Q: A leucine sits among aspartates in a loop of the target, Lsr2 from Actinomycetes. How does this 63-residue minibinder meet it and the surface around it?

Target: MARKVITVLTDDLDGGKADRTVEFSLDGVAYTIDVSDENAGVLRKALDPYISAGRRIGRGAVESARAPRRTAGSGTSGMDREQNRAIREWAAKNGYKISERGRIPVEVAEAYKNR

Starting binder: SSLLEEAADAEREAGGKPEEFLEKLLEILRRRAREAKSPEARRRIRASIRIFEDIIETAKAKQ

Modelled complex:
Amino acid sequence: MARKVITVLTDDLDGGKADRTVEFSLDGVAYTIDVSDENAGVLRKALDPYISAGRRIGRGAVESARAPRRTAGSGTSGMDREQNRAIREWAAKNGYKISERGRIPVEVAEAYKNR
Amino acid sequence: SSLLEEAADAEREAGGKPEEFLEKLLEILRRRAREAKSPEARRRIRASIRIFEDIIETAKAKQ
């Protein structure tokens, strides 16, 4: 007997079907809202004045501040670089879509490990 | 009417003024929570309302 698991996201604004999860934080408190693509637009319009009035920090700046402090790494520089290159080469040949920069998705790393 | 249609009407009524739009959107969500067909749907909409209320409260405290 085969088992299949189907996960259904429910829209937090109207109870319909959601297509994505939107994540944001305010004053150090993280929030998520599951929304349809249509209601994601409504959400963005509602938040737009606060986004527009704020000073954009940028994703790169946030990731940089996070990475130096809590890298659990100990002596991973050279080996990590070579392994990441090998993973990216393998992923490209096997049809995985990953960027040339940034973090390798967990699912890609696991697939490479189990190749 | 869908939430998208009601939100579009609220944006038009607000005349492009963002704080008025958010207030009108909250009125729509509160009405939908009252009209929700199940307790779970009502709780879900109310949780979303609280998030927007927190955003407004924080913005006012910083003014």
């Amino acid at each position: 007997m085969a088992r299949k698991v189907i996960t259904v996201l429910t829209d937090d604004l109207d109870g319909g079907k959601a297509d994505r999860t939107v994540e944001f934080s305010l004053d150090g408190v993280a929030y998520t809202i599951d929304v349809s693509d249509e209601n994601a637009g409504v959400l963005r319009k509602a938040l737009d004045p606060y986004i527009s009035a704020g000073r954009r920090i940028g994703r790169g700046a946030v990731e940089s501040a996070r990475a130096p402090r809590r890298t659990a790494g100990s002596g991973t520089s050279g080996m990590d670089r070579e392994q990441n290159r090998a993973i990216r080469e393998w992923a490209a040949k096997n049809g995985y879509k990953i960027s040339e920069r940034g973090r390798i998705p967990v699912e890609v790393a696991e697939a490479y490990k189990n190749r | 009417s869908s939430l998208l249609e009601e939100a579009a009407d609220a944006e038009r009524e607000a005349g492009g003024k963002p704080e008025e739009f958010l207030e009108k959107l909250l009125e729509i969500l509160r009405r939908r929570a009252r009209e929700a067909k199940s307790p779970e749907a009502r709780r879900r909409i109310r949780a979303s309302i609280r998030i927007f209320e927190d955003i407004i409260e924080t913005a006012k405290a910083k003014q």

A: That is the target's Leu13. The binder's first two helices touch it and lie along a helical stretch of the target from Glu38 to Tyr50. The third helix runs from the target's Asp12, across its strand residues Phe24, Leu26 and Tyr31, to Tyr50. All structures and binding outcomes here are computed, not measured. Each design mutates the incumbent, meaning the best binder so far.

Q: The binder's Arg44 touches the target's Thr10 and forms a salt bridge with Asp12, while its Asp54, also in helix 3, hydrogen-bonds to the target's Tyr31. Does Arg44Asn/Asp54Trp weaken or strengthen the grip?

A: It weakens the predicted grip greatly, so the starting binder stays. No reliable pose emerges. Losing either polar interaction or adding tryptophan's bulk could be responsible, and this pair alone cannot separate them.

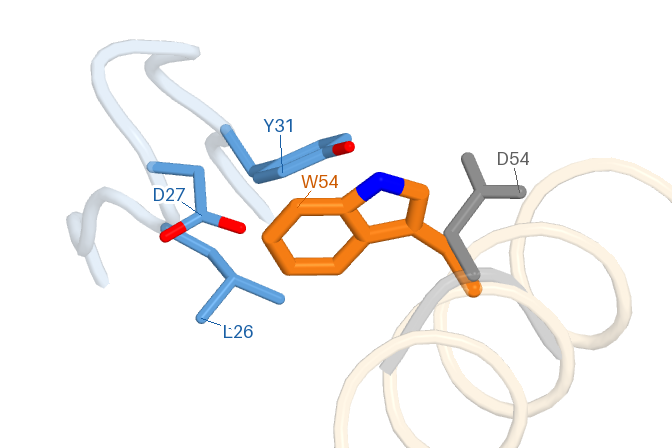
Asp54Trp overlaid on the earlier pose, with the old side chain gray, the new one orange and the target's Leu26, Asp27 and Tyr31 blue. The close-ups each come from a single predicted structure, whose polar contacts are dashed; the description keeps to bonds found in a majority of the models.

Q: Leu25, in binder helix 2, rests against the target's Val42. True or false: Leu25Tyr binds less tightly than the incumbent.

A: True, far less tightly in the prediction, and the binder's placement becomes uncertain. A longer ring with a polar tip probably fits poorly against this small hydrophobic side chain.

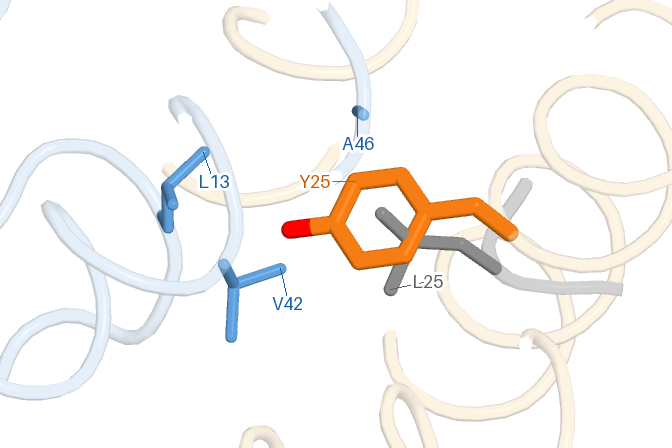
Leu25Tyr beside the target's Leu13, Val42 and Ala46.

Q: I'm thinking about Phe21Tyr in helix 2, where the ring lies against the target's Lys45 and Ala46. Worth it?

A: Not for binding; essentially no change is expected, and Phe21 stays. Tyrosine touches the same residues, suggesting that the ring does the work and the hydroxyl is simply tolerated.

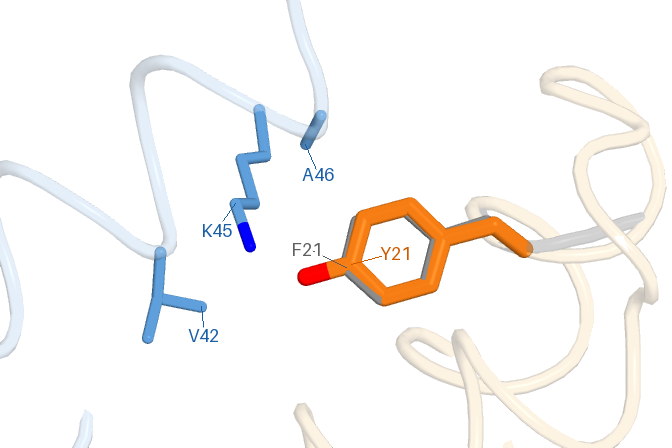
Phe21Tyr with the target's Val42, Lys45 and Ala46.

Q: Ala7, in binder helix 1, touches the target's Val42, near Phe21's contacts with Lys45 and Ala46. Is Ala7Ser/Phe21Val expected to increase affinity?

A: No; a large decrease is expected, with no dependable pose. Serine brings polarity to a hydrophobic contact and valine lacks the ring's reach, so either or both could be at fault.

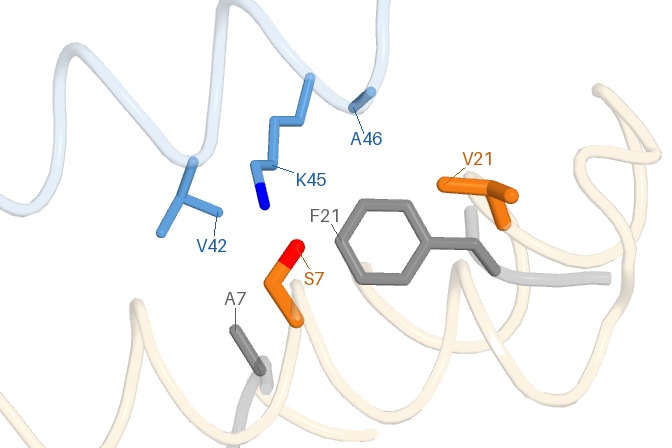
Ala7Ser/Phe21Val with the target's Val42, Lys45 and Ala46.

Q: Take Arg44Asn alone, replacing the arginine that meets the target's Thr10 and Asp12. Does it lose or gain affinity?

A: Neither, by prediction, so the incumbent stands. Asparagine still touches Asp12, without the salt bridge. The binder's Ile45 picks up the target's Leu13 and Asp14, while its Glu11 stops packing against the target's Lys45. The Asp12 bridge seems dispensable, which points to Asp54Trp as the likelier problem in the earlier pair.

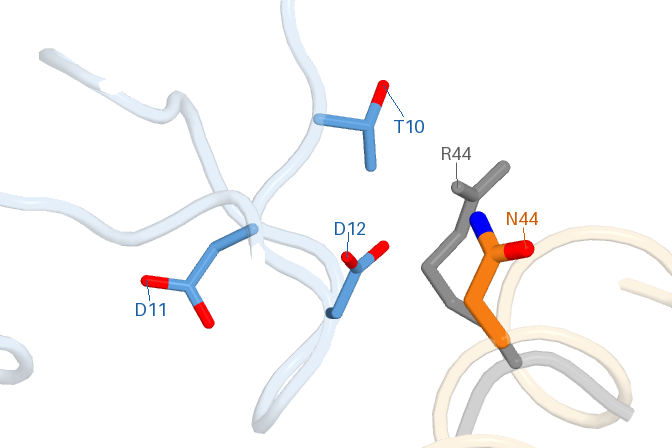
Arg44Asn beside the target's Thr10, Asp11 and Asp12.

Q: Does Ala7Trp, at the helix 1 contact with the target's Val42, weaken or strengthen the grip?

A: It sharply weakens the modelled grip, leaving no trustworthy pose. The helices probably approach closely enough here to admit a methyl group but not an indole ring.

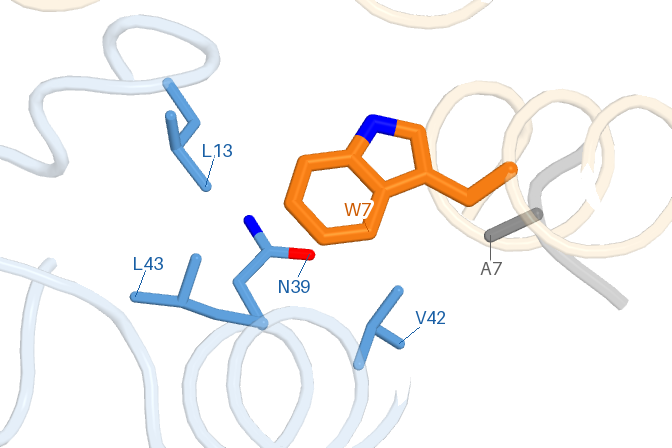
Ala7Trp with the target's Leu13, Asn39, Val42 and Leu43.

Q: The binder's Leu4, in helix 1, touches the target's Glu38, while its Glu19, in helix 2, has no consistent partner. True or false: Leu4Ala/Glu19Val binds less tightly.

A: False; it is predicted to bind more tightly and becomes the incumbent. Ala4 still meets Glu38, Val19 grazes the target's Tyr50, and the binder's Pro18 now reaches that ring too. The binder's Phe52 and Ile55 lose contact with the target's Leu43 and Leu26, respectively. Less hydrophobic bulk beside Glu38 or less charge near Tyr50 might help, but neither mutation can take the credit alone.

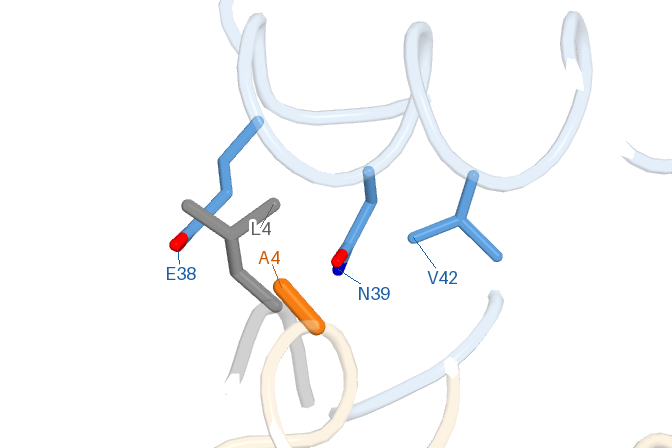
Leu4Ala beside the target's Glu38, Asn39 and Val42.

Q: What about Phe21Lys, replacing the ring over the target's Lys45 and Ala46? Worth it?

A: Probably not; binding is predicted to fall steeply. Lys21 makes no lasting contact, although the binder gains a backbone hydrogen bond from Val19 to the target's Tyr50, and its Phe52 regains the target's Leu43. Lost ring packing is a likely cause, perhaps with repulsion from Lys45.

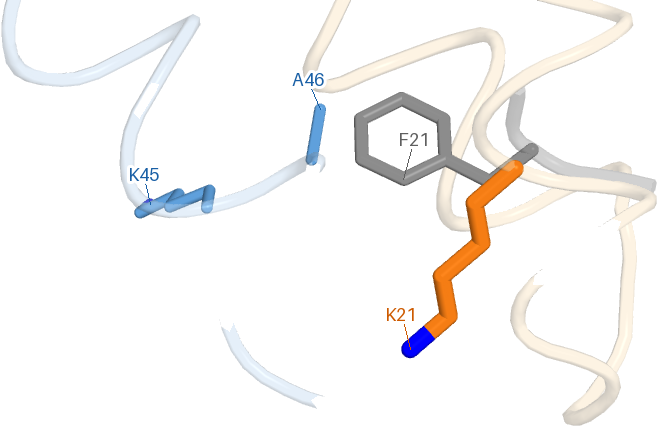
Phe21Lys with the target's Lys45 and Ala46.

Q: Leu3, in binder helix 1, currently touches the target's Leu13. Is Leu3Phe expected to increase affinity?

A: Yes, an increase is expected, and Phe3 is carried forward. It contacts the target's Leu13, Asp14, Asn39 and Val42, so the broader ring plausibly fills the space between loop and helix. The gain comes despite the binder's Arg44 losing its salt bridge to Asp12.

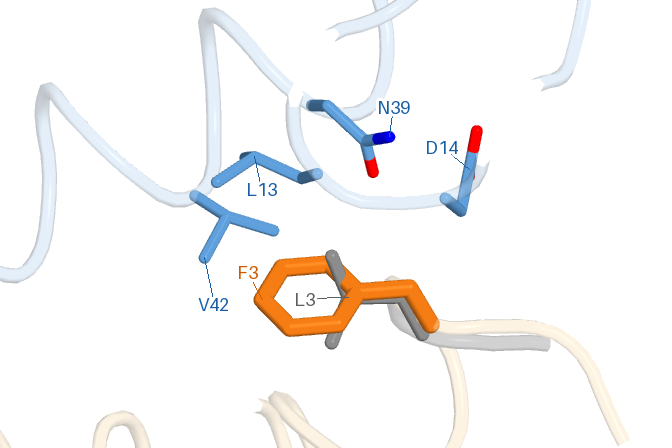
Leu3Phe with the target's Leu13, Asp14, Asn39 and Val42.

Q: Lys62, in binder helix 3, pairs with the target's Asp27 in the starting design but has no stable contact in the incumbent. Does Lys62Met lose or gain affinity?

A: It gains predicted affinity and becomes the incumbent. Met62 settles against the target's Tyr50, while the binder's Thr58 leaves the target's Leu26. A flexible, uncharged side chain probably suits that aromatic surface better than lysine does.

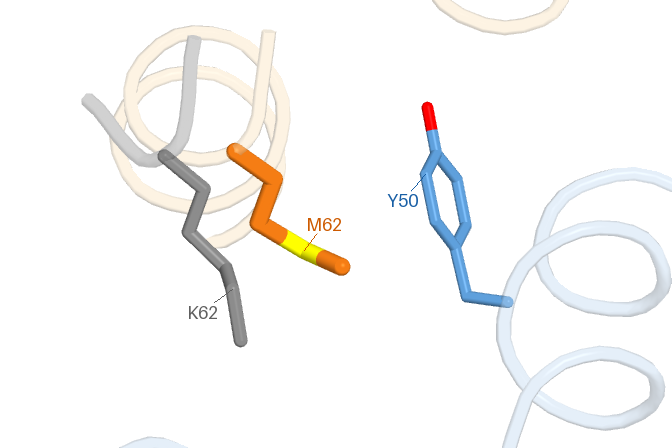
Lys62Met beside the target's Tyr50.

Q: Leu29, in binder helix 2, leans on the target's Leu13. Does Leu29Phe weaken or strengthen the grip?

A: It weakens the computed grip greatly. Phe29 still touches Leu13, but contacts shift elsewhere. The binder's Leu22 and Thr58 gain the target's Ala46 and Leu26, while its Asp54 and Ile55 lose packing against Tyr31 and Leu26. The larger ring may push the binder into a poorer seating.

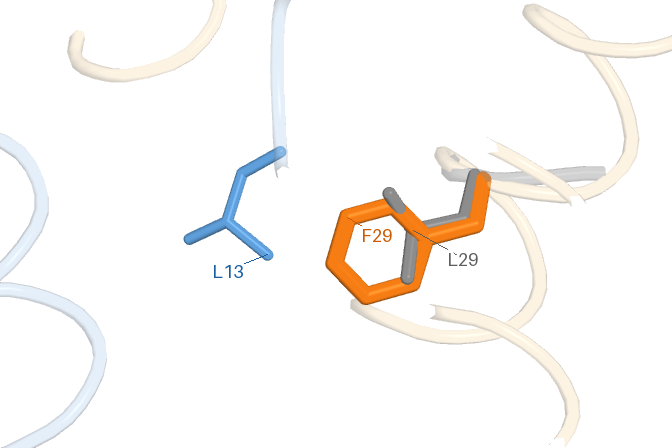
Leu29Phe beside the target's Leu13, with the old binder overlaid on the new pose.

Q: The binder's Phe3 spans the target's Leu13, Asp14, Asn39 and Val42. True or false: Phe3Asn binds less tightly.

A: True; predicted binding is far weaker, and no clear pose remains. A small polar amide presumably cannot cover Leu13 and Val42 as the ring does.

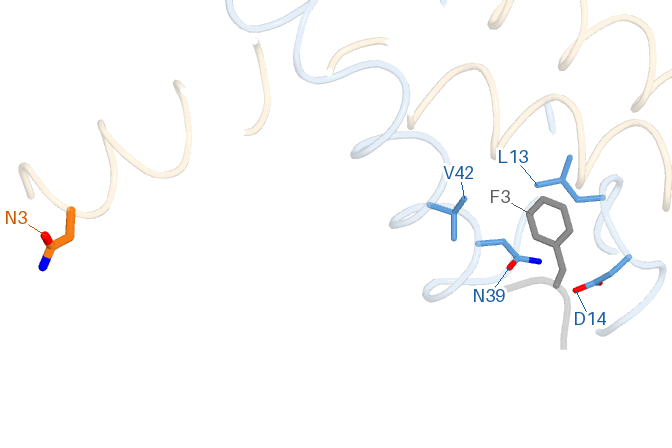
Phe3Asn overlaid on the earlier pose, with the target's Leu13, Asp14, Asn39 and Val42.

Q: I'm considering Ile55Tyr in helix 3, where isoleucine now sits against the target's Phe24, Leu26 and Leu47. Worth it?

A: Probably not; a large fall in binding is predicted. Tyrosine keeps those partners and adds the target's Tyr31 and Tyr50, while the binder's Leu22 and Thr58 gain Ala46 and Leu26. These contacts do not explain the loss, though crowding or a buried hydroxyl might.

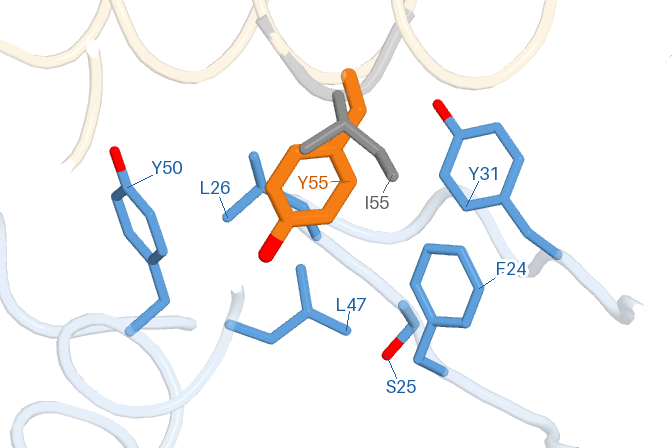
Ile55Tyr with the target's Phe24, Ser25, Leu26, Tyr31, Leu47 and Tyr50, the old binder overlaid on the new pose.

Q: The binder's Asp54 both touches and hydrogen-bonds to the target's Tyr31. Is Asp54Ile expected to increase affinity?

A: No; a large decrease is expected, and the pose is unresolved. Neither isoleucine nor the earlier tryptophan can accept a hydrogen bond as aspartate does, which suggests that this bond matters.

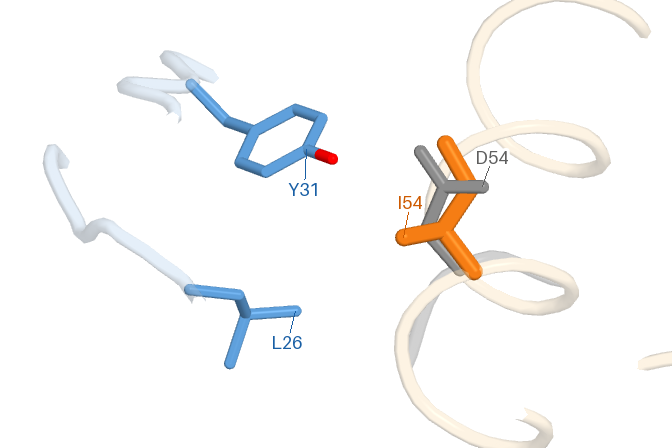
Asp54Ile overlaid on the earlier pose, with the target's Leu26 and Tyr31.

Q: Ala59, in binder helix 3, lies against the target's Tyr50. Does Ala59Ser lose or gain affinity?

A: It loses predicted affinity. Serine keeps the contact and adds a hydrogen bond to Tyr50, and the binder's Thr58 regains the target's Leu26, but its Met62 comes off Tyr50. The new bond apparently does not repay the lost hydrophobic packing.

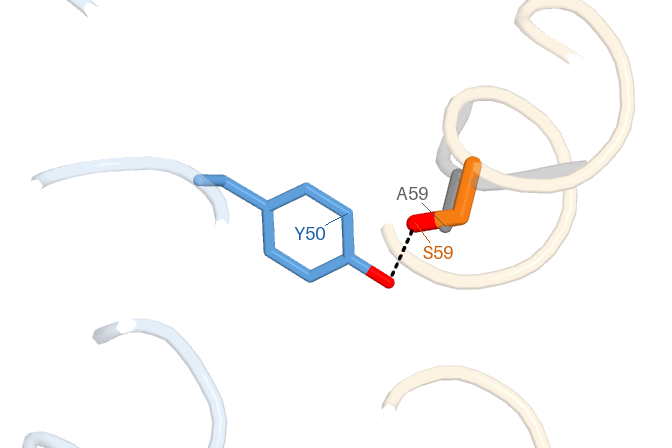
Ala59Ser beside the target's Tyr50.

Q: Phe52, in the same binder helix, now touches the target's Leu13. Does Phe52Thr weaken or strengthen the grip?

A: It weakens the predicted grip. Threonine holds no consistent contact with the target, probably because it is too short to reach Leu13.

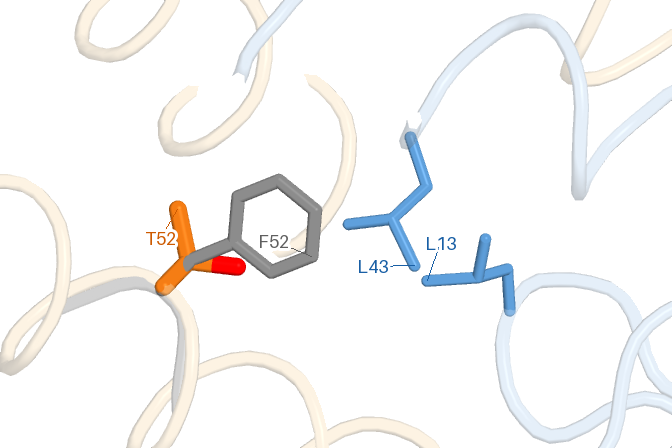
Phe52Thr with the target's Leu13 and Leu43.

Q: The binder's Phe3 meets the target's Leu13, Asp14, Asn39 and Val42, and its Leu25 also meets Val42. True or false: Phe3Glu/Leu25Met binds less tightly.

A: True, far less tightly by prediction, with no credible pose. Glutamate removes the ring and could repel the target's Asp14. That fits the Phe3Asn result, but methionine's share is unknown.

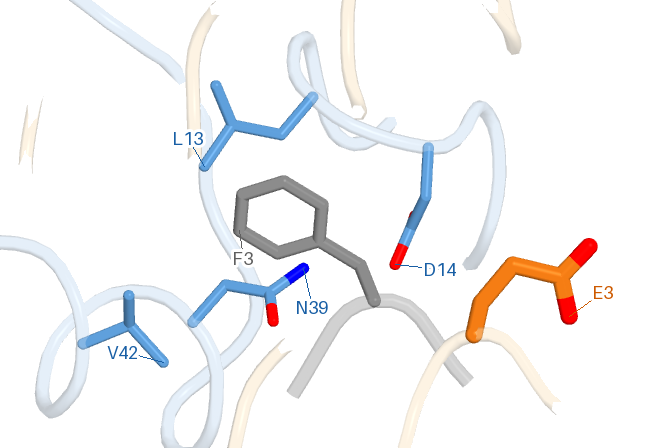
Phe3Glu overlaid on the earlier pose, with the target's Leu13, Asp14, Asn39 and Val42.

Q: In binder helix 3, Ile45 only brushes the target's Asp12 and Leu13, while Ile51 rests on the target's Phe24 and Tyr31. Is Ile45His/Ile51Trp worth it?

A: Probably not; binding is predicted to drop sharply. His45 touches the target's Asp14, and Trp51 keeps both aromatic partners and adds the target's Leu43. The binder's Phe52 also reaches Leu43, but its Asp54 loses packing against Tyr31. Tryptophan may crowd the strand surface, or histidine may suit the loop poorly; their effects cannot be separated.

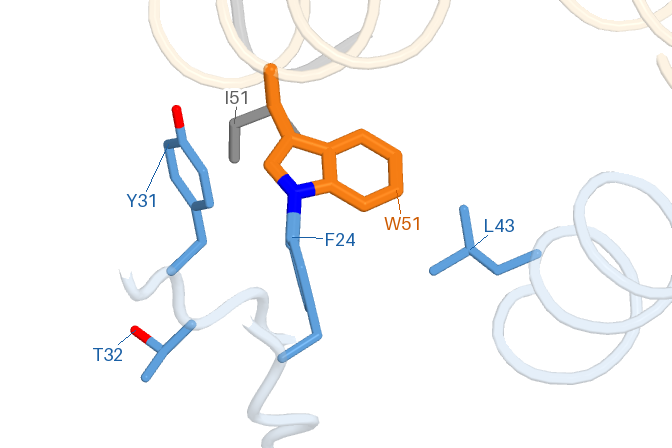
Ile51Trp with the target's Phe24, Tyr31, Thr32 and Leu43.

Q: Ser2, just ahead of binder helix 1, has no regular contact with the target. Is Ser2Asn expected to increase affinity?

A: No; no real change is expected, and serine stays. Asparagine merely skims the target's Glu38, probably too lightly to matter.

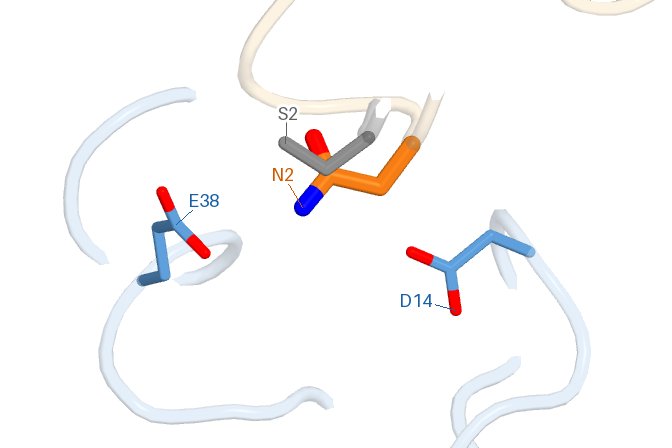
Ser2Asn with the target's Asp14 and Glu38.

Q: Which design ranks best overall?

A: The one carrying Leu3Phe/Leu4Ala/Glu19Val/Lys62Met. It is predicted to bind far better than the start, and its interface is modelled with confidence.

Its sequence: SSFAEEAADAEREAGGKPVEFLEKLLEILRRRAREAKSPEARRRIRASIRIFEDIIETAKAMQ

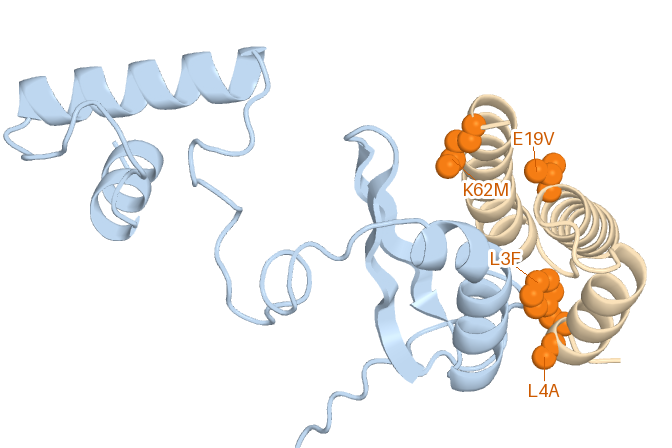
The whole final complex, with the target pale blue, the binder pale orange and side chains that differ from the start as orange spheres.

Q: What does this target want from a binder?

A: The predictions favor closely fitted hydrophobic cover for the target's Leu13 and Val42. On the binder, that means phenylalanine at 3 and 52, leucine at 25 and 29, and a small alanine at 7. Binder position 21 wants an aromatic ring over the target's Lys45 and Ala46, with phenylalanine and tyrosine about equal.

Along the target's strands, they favor the binder's Ile51 and Ile55, with its Asp54 hydrogen-bonding to the target's Tyr31. Around the target's Tyr50, they favor nonpolar neighbors, notably the binder's Ala59 and Met62. The binder's Ala4 and Val19 are supported only as a pair, and its positions 2 and 44 tolerate asparagine. Its Glu11 salt bridge to the target's Lys45 and its Ser48 hydrogen bond to the Asp12 backbone persist, though no mutation tests them.

The predictions argue against polar or charged replacements for the binder's rings at 3, 21 and 52, against giving up Asp54, and against large aromatics at 7, 25, 29 and 55. Extra contacts or a new hydrogen bond can accompany weaker predicted binding, so a side chain's fit appears to count for more than how much it touches.